# Mutating a minibinder against a pyridoxamine 5'-phosphate oxidase domain protein

The target was a pyridoxamine 5'-phosphate oxidase N-terminal domain-containing protein from Lactobacillales, possibly just one domain of it: MNHENMTANDYLNLLVNDIHSTVLSTMGPDNRPKSRIIDMMLAKDGKLYFLTANFKPFYTQLQADPAVSITGRHGTDTMSSYAITVEGDVREIGTTYLADIMDQNPYMKELYPTPEKKATLSVFEVYQGTVAIFDLSVTPPYQAAFQLGN

The starting design was a helical minibinder of 92 residues: GRQAALAAMRELDAVVAPYDKQIKAAFKAGDKDRQMALYQELDAVATPMVEEIKRLYPDELESLKQASPDELSEDDRKTFKNFRIIEHLVLH

Folding the sequences together gives this model.
Amino acid sequence: MNHENMTANDYLNLLVNDIHSTVLSTMGPDNRPKSRIIDMMLAKDGKLYFLTANFKPFYTQLQADPAVSITGRHGTDTMSSYAITVEGDVREIGTTYLADIMDQNPYMKELYPTPEKKATLSVFEVYQGTVAIFDLSVTPPYQAAFQLGN
Amino acid sequence: GRQAALAAMRELDAVVAPYDKQIKAAFKAGDKDRQMALYQELDAVATPMVEEIKRLYPDELESLKQASPDELSEDDRKTFKNFRIIEHLVLH
Repeated sequence: MNHENMTANDYLNLLVNDIHSTVLSTMGPDNRPKSRIIDMMLAKDGKLYFLTANFKPFYTQLQADPAVSITGRHGTDTMSSYAITVEGDVREIGTTYLADIMDQNPYMKELYPTPEKKATLSVFEVYQGTVAIFDLSVTPPYQAAFQLGN
Repeated sequence: GRQAALAAMRELDAVVAPYDKQIKAAFKAGDKDRQMALYQELDAVATPMVEEIKRLYPDELESLKQASPDELSEDDRKTFKNFRIIEHLVLH
């Protein structure tokens, strides 16, 4: 990958489109980190978007403490892989972008096929923080970080 | 085998079906508290059944993921699809 002229939003787009499936960590009510796999759904204007159902413990954790850490890796070999990490704060934006996210990710329609199930979904925005890239597939290895949410 | 795994998934479907019906009704009534309570009860009831199926039939589940359309009846494909949806609901 050529890193020249890459922006923060370009790396967020890689996290959404090339990686998609990430480990997202939150602070639990016991002051211990909690993690789960969350698909990253949209990158727009230097912000990152994902969703979850409001009945899951993850939703409650985000409401109690909005700080998240998100990491994904592209590639099956360490030396031909790159990783993107986002650390930042989230806010709930309801159903904003939900229709577009569902259209771009048709497997979500299979998981939430009915109006009552779809109604449980809420979109979260990572509105400030950092995005970091570590790319071992190039020589020398590339590493950089960028601010999100100016 | 595969037929035993699918039979267990149909048992799970039978347990889940009353919750789906009640959730749909609560949604039409606008009763958000009732919807949440039903999802929590569904999670508690279905989770051990999903875990038992995964424990007993791991090879069968992988085989079902890899199966071509010609290898399964319409009913068996629907049963497995429903299991994948329930699995998503109860696993975090």

## The site

The site combined a target loop carrying N54, F55 and K56 with a largely helical stretch from L111 to T120. Exposed hydrophobic side chains, notably F55, L111 and Y112, lay among the charged residues K56, E116 and K117.

On helix 1 of the starting binder, I23, K24 and F27 gathered around target E116, with F27 also reaching P115 and A119. On helix 2, M36 and Y39 leaned against target F55. On helix 4, L89 also met target F55, while H88 engaged target K56, L111 and Y112.

All structures and binding effects described here, however plausible, were computed and not measured. Each mutation was made in the binder and compared with the incumbent, the best design up to that point.

## Design 1: M36F

M36F, in helix 2, was predicted to be neutral, and the starting design remained the incumbent. The methionine had rested against target N54 and F55, and the phenylalanine did the same. An aromatic ring beside another can look attractive, but this one found no new partner, and either hydrophobic side chain apparently served.

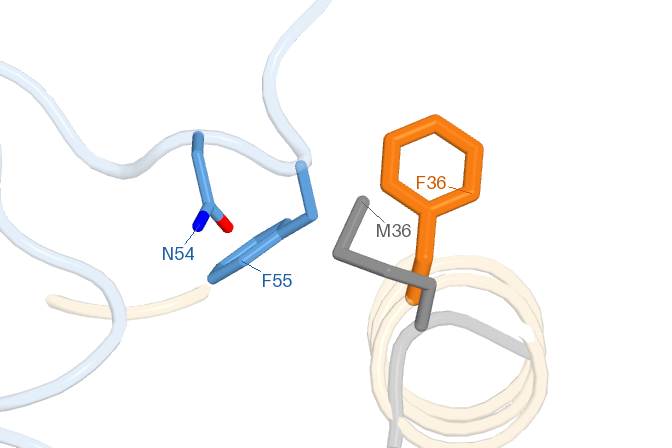
M36F beside target N54 and F55, with the old side chain in gray, the new one in orange and target residues in blue. Throughout, dashed lines are the polar contacts of just the one model drawn; a bond that most other predictions lack is treated as absent in the text.

## Design 2: F27K

Predicted affinity fell sharply with F27K, in helix 1. The phenylalanine had covered target P115, E116 and A119, whereas the lysine variant could not be placed reliably on the target. Proline and alanine offer a nonpolar surface, which probably suited a flat ring better than a flexible, charged chain.

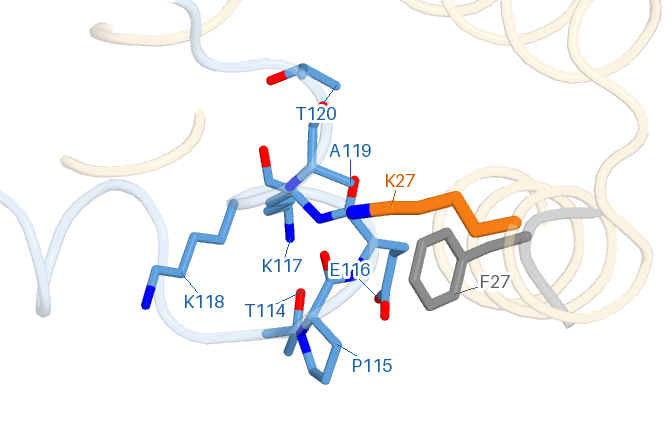
F27K laid onto the incumbent's pose, with target residues T114 through T120.

## Design 3: D20E

The helix 1 mutation D20E ranked level with the incumbent and was not kept. The aspartate had only grazed target K117, and glutamate, longer by a methylene, reached it to form a salt bridge. Ion pairs must pay for displacing water and ordering side chains, which may have cancelled the gain.

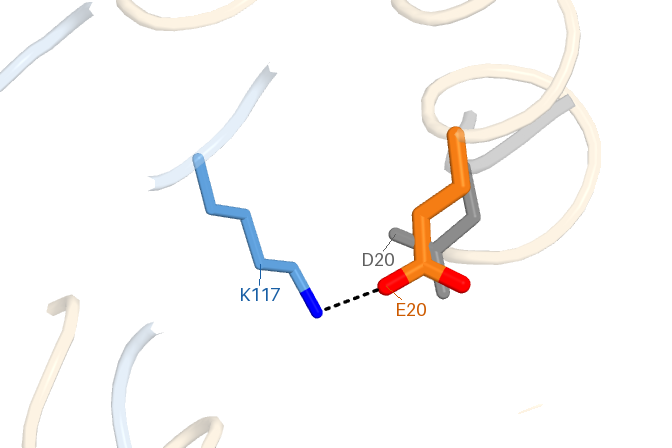
Binder mutation D20E next to target K117.

## Design 4: F27D

F27D ranked worse than the incumbent. The aspartate still touched target E116 but gave up P115 and A119, and binder K24 lost its own contact with E116. Hydrogen bonds appeared elsewhere, from binder Y39 to target E116 and from binder H92 to the backbone of target I37, but they seemingly could not make up for the lost packing.

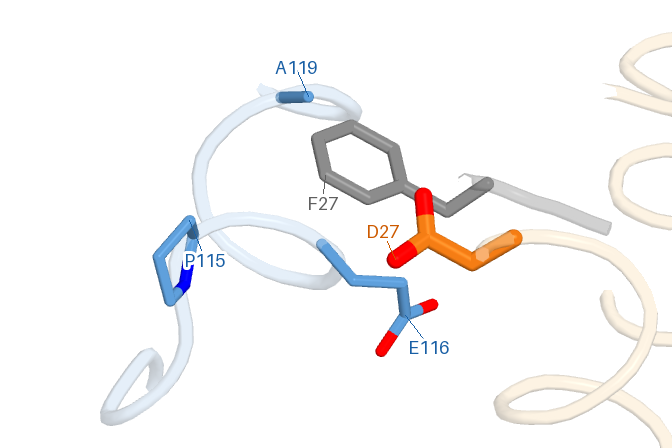
F27D with target P115, E116 and A119.

## Design 5: F27R

F27R was predicted to be strongly deleterious. No dependable model of the complex emerged, so the arginine's contacts were unknown. Although arginine could in principle pair with target E116, it fared like lysine, suggesting that a complementary charge was no substitute for the ring lying across P115 and A119.

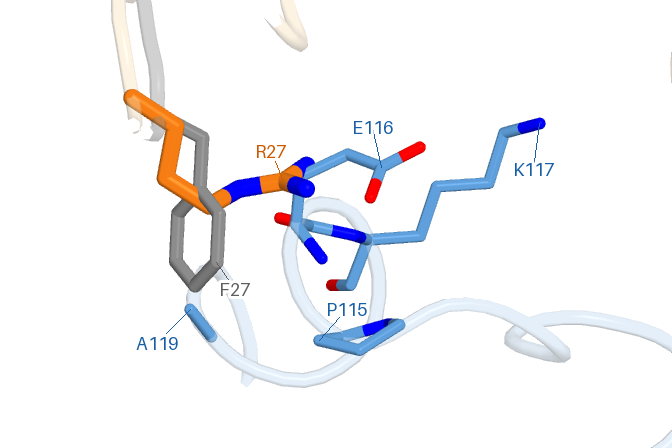
F27R superimposed on the incumbent's pose, near target P115, E116, K117 and A119.

## Design 6: L89I

Predicted affinity held steady with L89I, in helix 4, and the incumbent stayed. Isoleucine preserved the leucine's contact with target F55 and added a backbone hydrogen bond to K56, while binder I85 came against target L111. The two isomers share size and hydrophobicity, which may explain the tolerance, but the extra contacts brought no evident benefit.

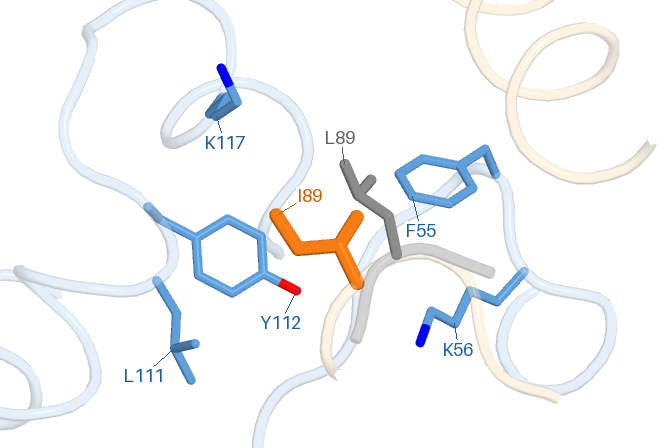
L89I among target F55, K56, L111, Y112 and K117.

## Design 7: F27V

With F27V, predicted affinity fell. The variant's placement on the target was too uncertain to assign contacts. Valine is hydrophobic, so the earlier losses at this position were unlikely to reflect charge alone. Spanning target P115, E116 and A119 probably also took the breadth of the phenylalanine.

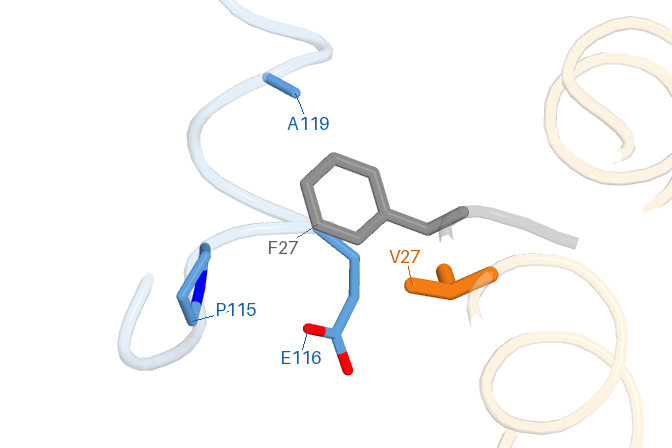
F27V alongside target P115, E116 and A119.

## Design 8: H88F

H88F, in helix 4, was predicted to be neutral and was set aside. The histidine had made a backbone hydrogen bond to target K56, touched L111 and Y112, and hydrogen-bonded to Y112. Phenylalanine retained only the contact with L111. That so much could go without a penalty suggested that the histidine's polar interactions contributed little overall.

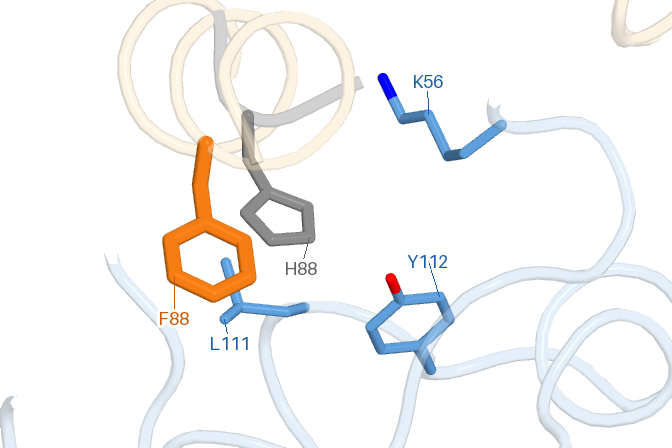
H88F with target K56, L111 and Y112.

## Design 9: F27Q

F27Q ranked far worse. Where phenylalanine had sat on target P115, E116 and A119, glutamine gave no trustworthy bound arrangement. An uncharged polar side chain thus joined the charged and small hydrophobic replacements, strengthening the inference that this patch favored a large nonpolar face.

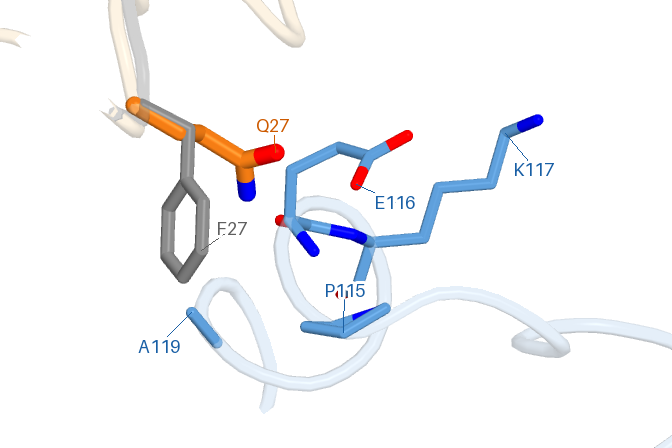
F27Q overlaid on the incumbent's pose, with target P115, E116, K117 and A119.

## Design 10: I23A

I23A left predicted affinity essentially unchanged and was not carried forward. The isoleucine in helix 1 had pressed against target E116, which alanine scarcely reached. Meanwhile, binder Q35 gained a hydrogen bond to the backbone of that glutamate. Either the isoleucine's packing mattered little or the new bond offset its loss.

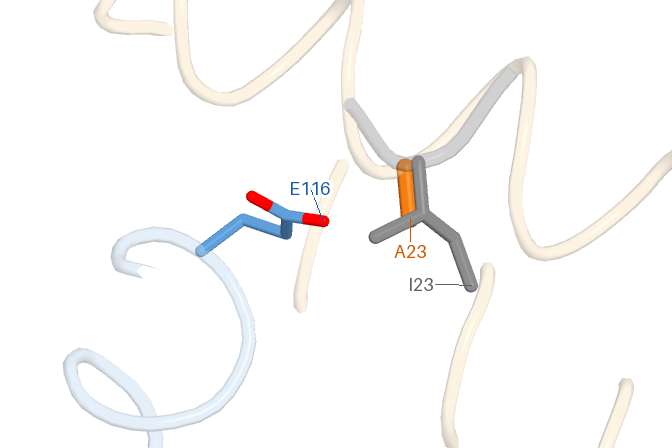
Binder mutation I23A beside target E116.

## Design 11: Y39E

Predicted affinity rose with Y39E, in helix 2, and this design became the incumbent. The tyrosine had lain against target F55 and T120. Glutamate kept those contacts and also reached K117, packing against it and forming a salt bridge. Elsewhere, binder Q35 gained a hydrogen bond to the backbone of target E116, and binder I85 met target L111, while binder H88 stopped packing against target Y112.

Glutamate plausibly suited this spot because its methylenes could preserve the packing while its carboxylate answered the lysine's charge. D20E had bridged to the same lysine without benefit, so the position of the acid, or the accompanying adjustments, probably mattered too.

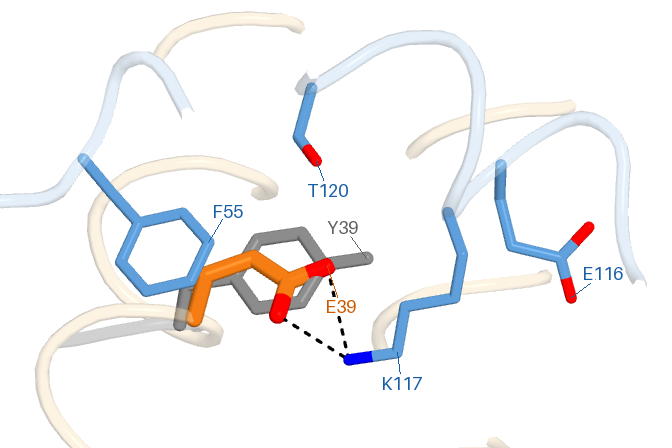
Y39E among target F55, E116, K117 and T120.

## Design 12: D43W

Added to the Y39E incumbent, D43W was predicted to be deleterious. The aspartate, a turn further along helix 2, had touched target F55 and K56 and formed a salt bridge with K56. Tryptophan contacted F55 and P57 but no longer engaged the lysine. The added nonpolar surface was apparently worth less than the charge pairing it replaced.

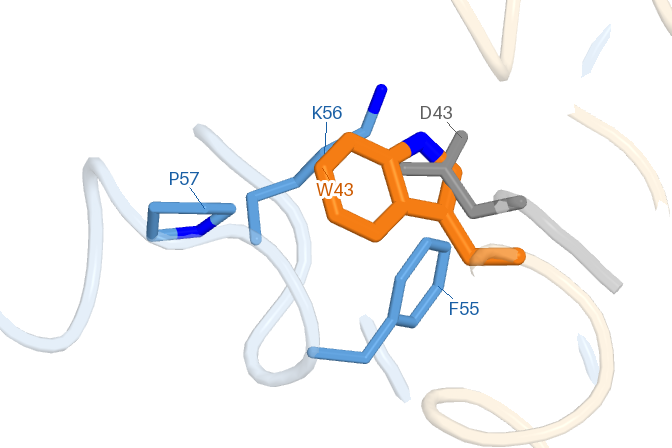
D43W beside target F55, K56 and P57.

## Design 13: H88W

H88W ranked better, giving a new incumbent that carried both Y39E and H88W. In the Y39E design, the histidine had contacted only target L111. Tryptophan extended across M108, L111 and Y112, a hydrophobic patch well matched to its broad indole ring. Phenylalanine had reached only L111 and was predicted to be neutral, so reach seemed more important than aromaticity alone, although that design had lacked Y39E.

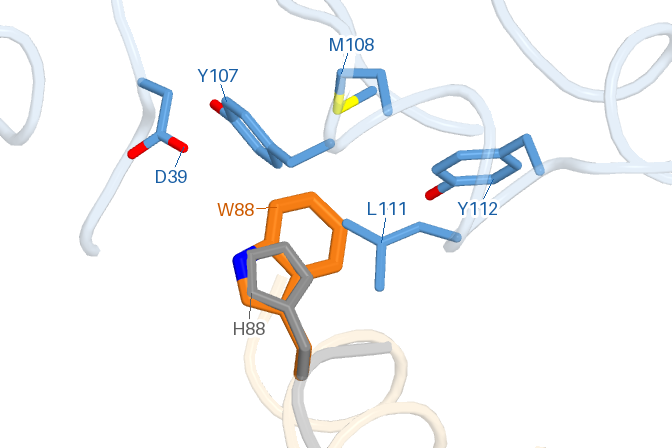
H88W with target D39, Y107, M108, L111 and Y112.

## Design 14: L89Y

Predicted affinity fell when L89Y was added to the double mutant. In this incumbent, the leucine made a backbone hydrogen bond to target K56 and rested on Y112. Tyrosine kept both interactions, added packing against target L111 and hydrogen-bonded to its backbone. These contacts did not explain the loss, though fitting a bulky ring next to binder W88 may have carried a cost.

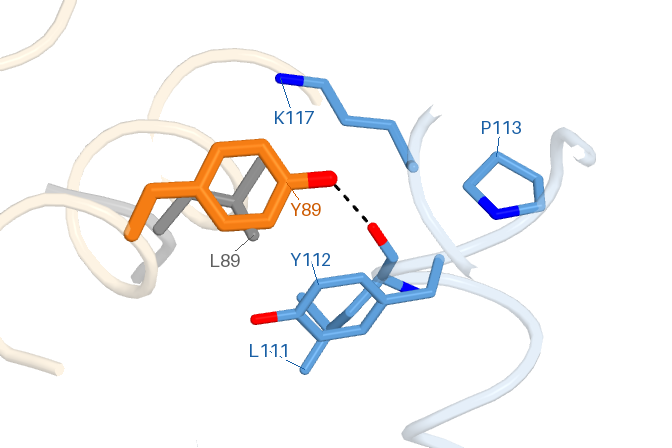
L89Y near target L111, Y112, P113 and K117.

## Design 15: L89M

L89M ranked worse than the incumbent. Methionine reproduced the leucine's backbone hydrogen bond to target K56 and its contact with Y112, but the neighboring binder residue W88 lost its packing against target M108 and Y112. The shape of residue 89 may therefore have helped to seat the tryptophan, an effect visible only by looking beyond the mutated residue.

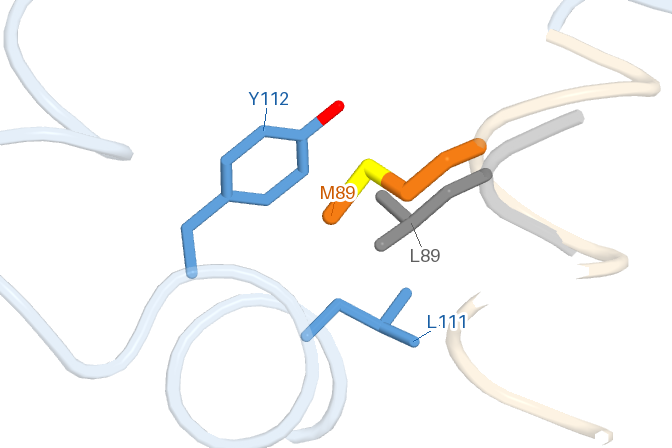
L89M next to target L111 and Y112.

## Design 16: L89F

L89F brought a steep fall in predicted affinity. Phenylalanine retained the backbone bond to target K56 and the contact with Y112, and it also touched L111. On helix 2, however, binder E39 lost contact with target T120. As with tyrosine, the ring may have disturbed the wider fit, but the contacts left it unclear why this penalty was so much larger.

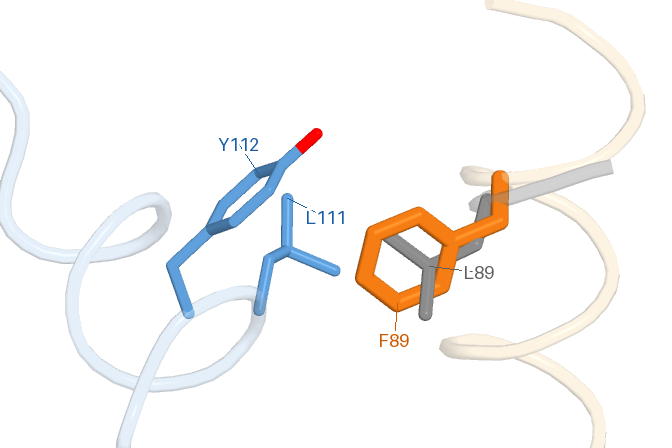
L89F alongside target L111 and Y112.

## Design 17: L89D

L89D was predicted to be deleterious, and the incumbent stood. The backbone hydrogen bond to target K56 survived, but the short, charged side chain lost the leucine's packing against Y112. Binder H92 gained a hydrogen bond to the backbone of target I37, which apparently did not compensate for the missing hydrophobic contact.

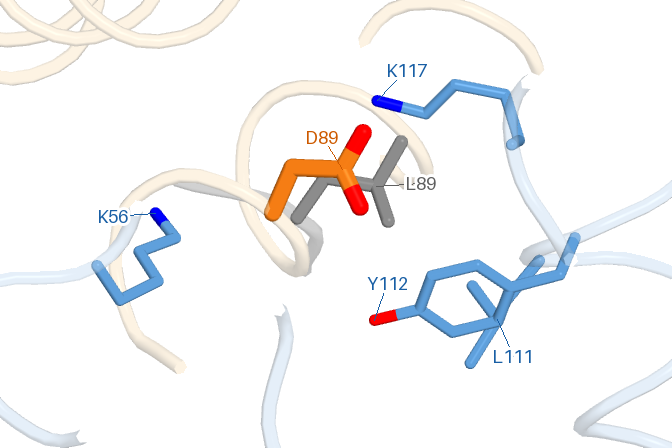
L89D among target K56, L111, Y112 and K117.

## The final design

The best design overall was design 13, which carried Y39E and H88W. It ranked far better than the start, and its interface was predicted with confidence.

Its sequence was: GRQAALAAMRELDAVVAPYDKQIKAAFKAGDKDRQMALEQELDAVATPMVEEIKRLYPDELESLKQASPDELSEDDRKTFKNFRIIEWLVLH

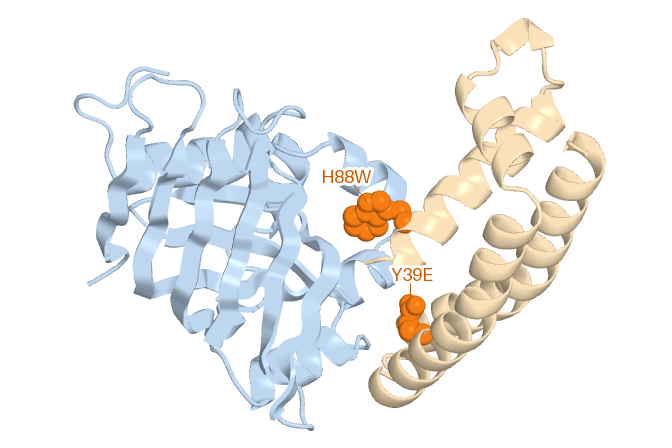
The whole final complex, with the target in pale blue, the binder in pale orange and the side chains introduced by Y39E and H88W as orange spheres.

## What this target wanted from a binder

The predictions favored large aromatic side chains at two binder positions: F27 over target P115, E116 and A119, and W88 over target M108, L111 and Y112. On helix 2 they favored acids, with E39 paired to target K117 and D43 to target K56, both also lying against F55. At binder position 89 they preferred a branched aliphatic residue, namely leucine, with isoleucine tolerated in the starting design.

Around these positions, the final model placed binder I23, K24 and Q35 at target E116, and binder M36 and Q40 at target F55. Binder K81, I85 and H92 met target E110, L111 and I37, respectively. Binder positions 20, 23 and 36 each tolerated the one substitution tried.

The predictions argued against small, polar or charged residues at binder position 27, against trading the acid at 43 for tryptophan, and against phenylalanine, tyrosine, methionine or aspartate at 89. Extra contacts alone did not reliably raise predicted affinity. The favored binder laid broad rings on the target's nonpolar patches and offered acids to the lysines facing helix 2.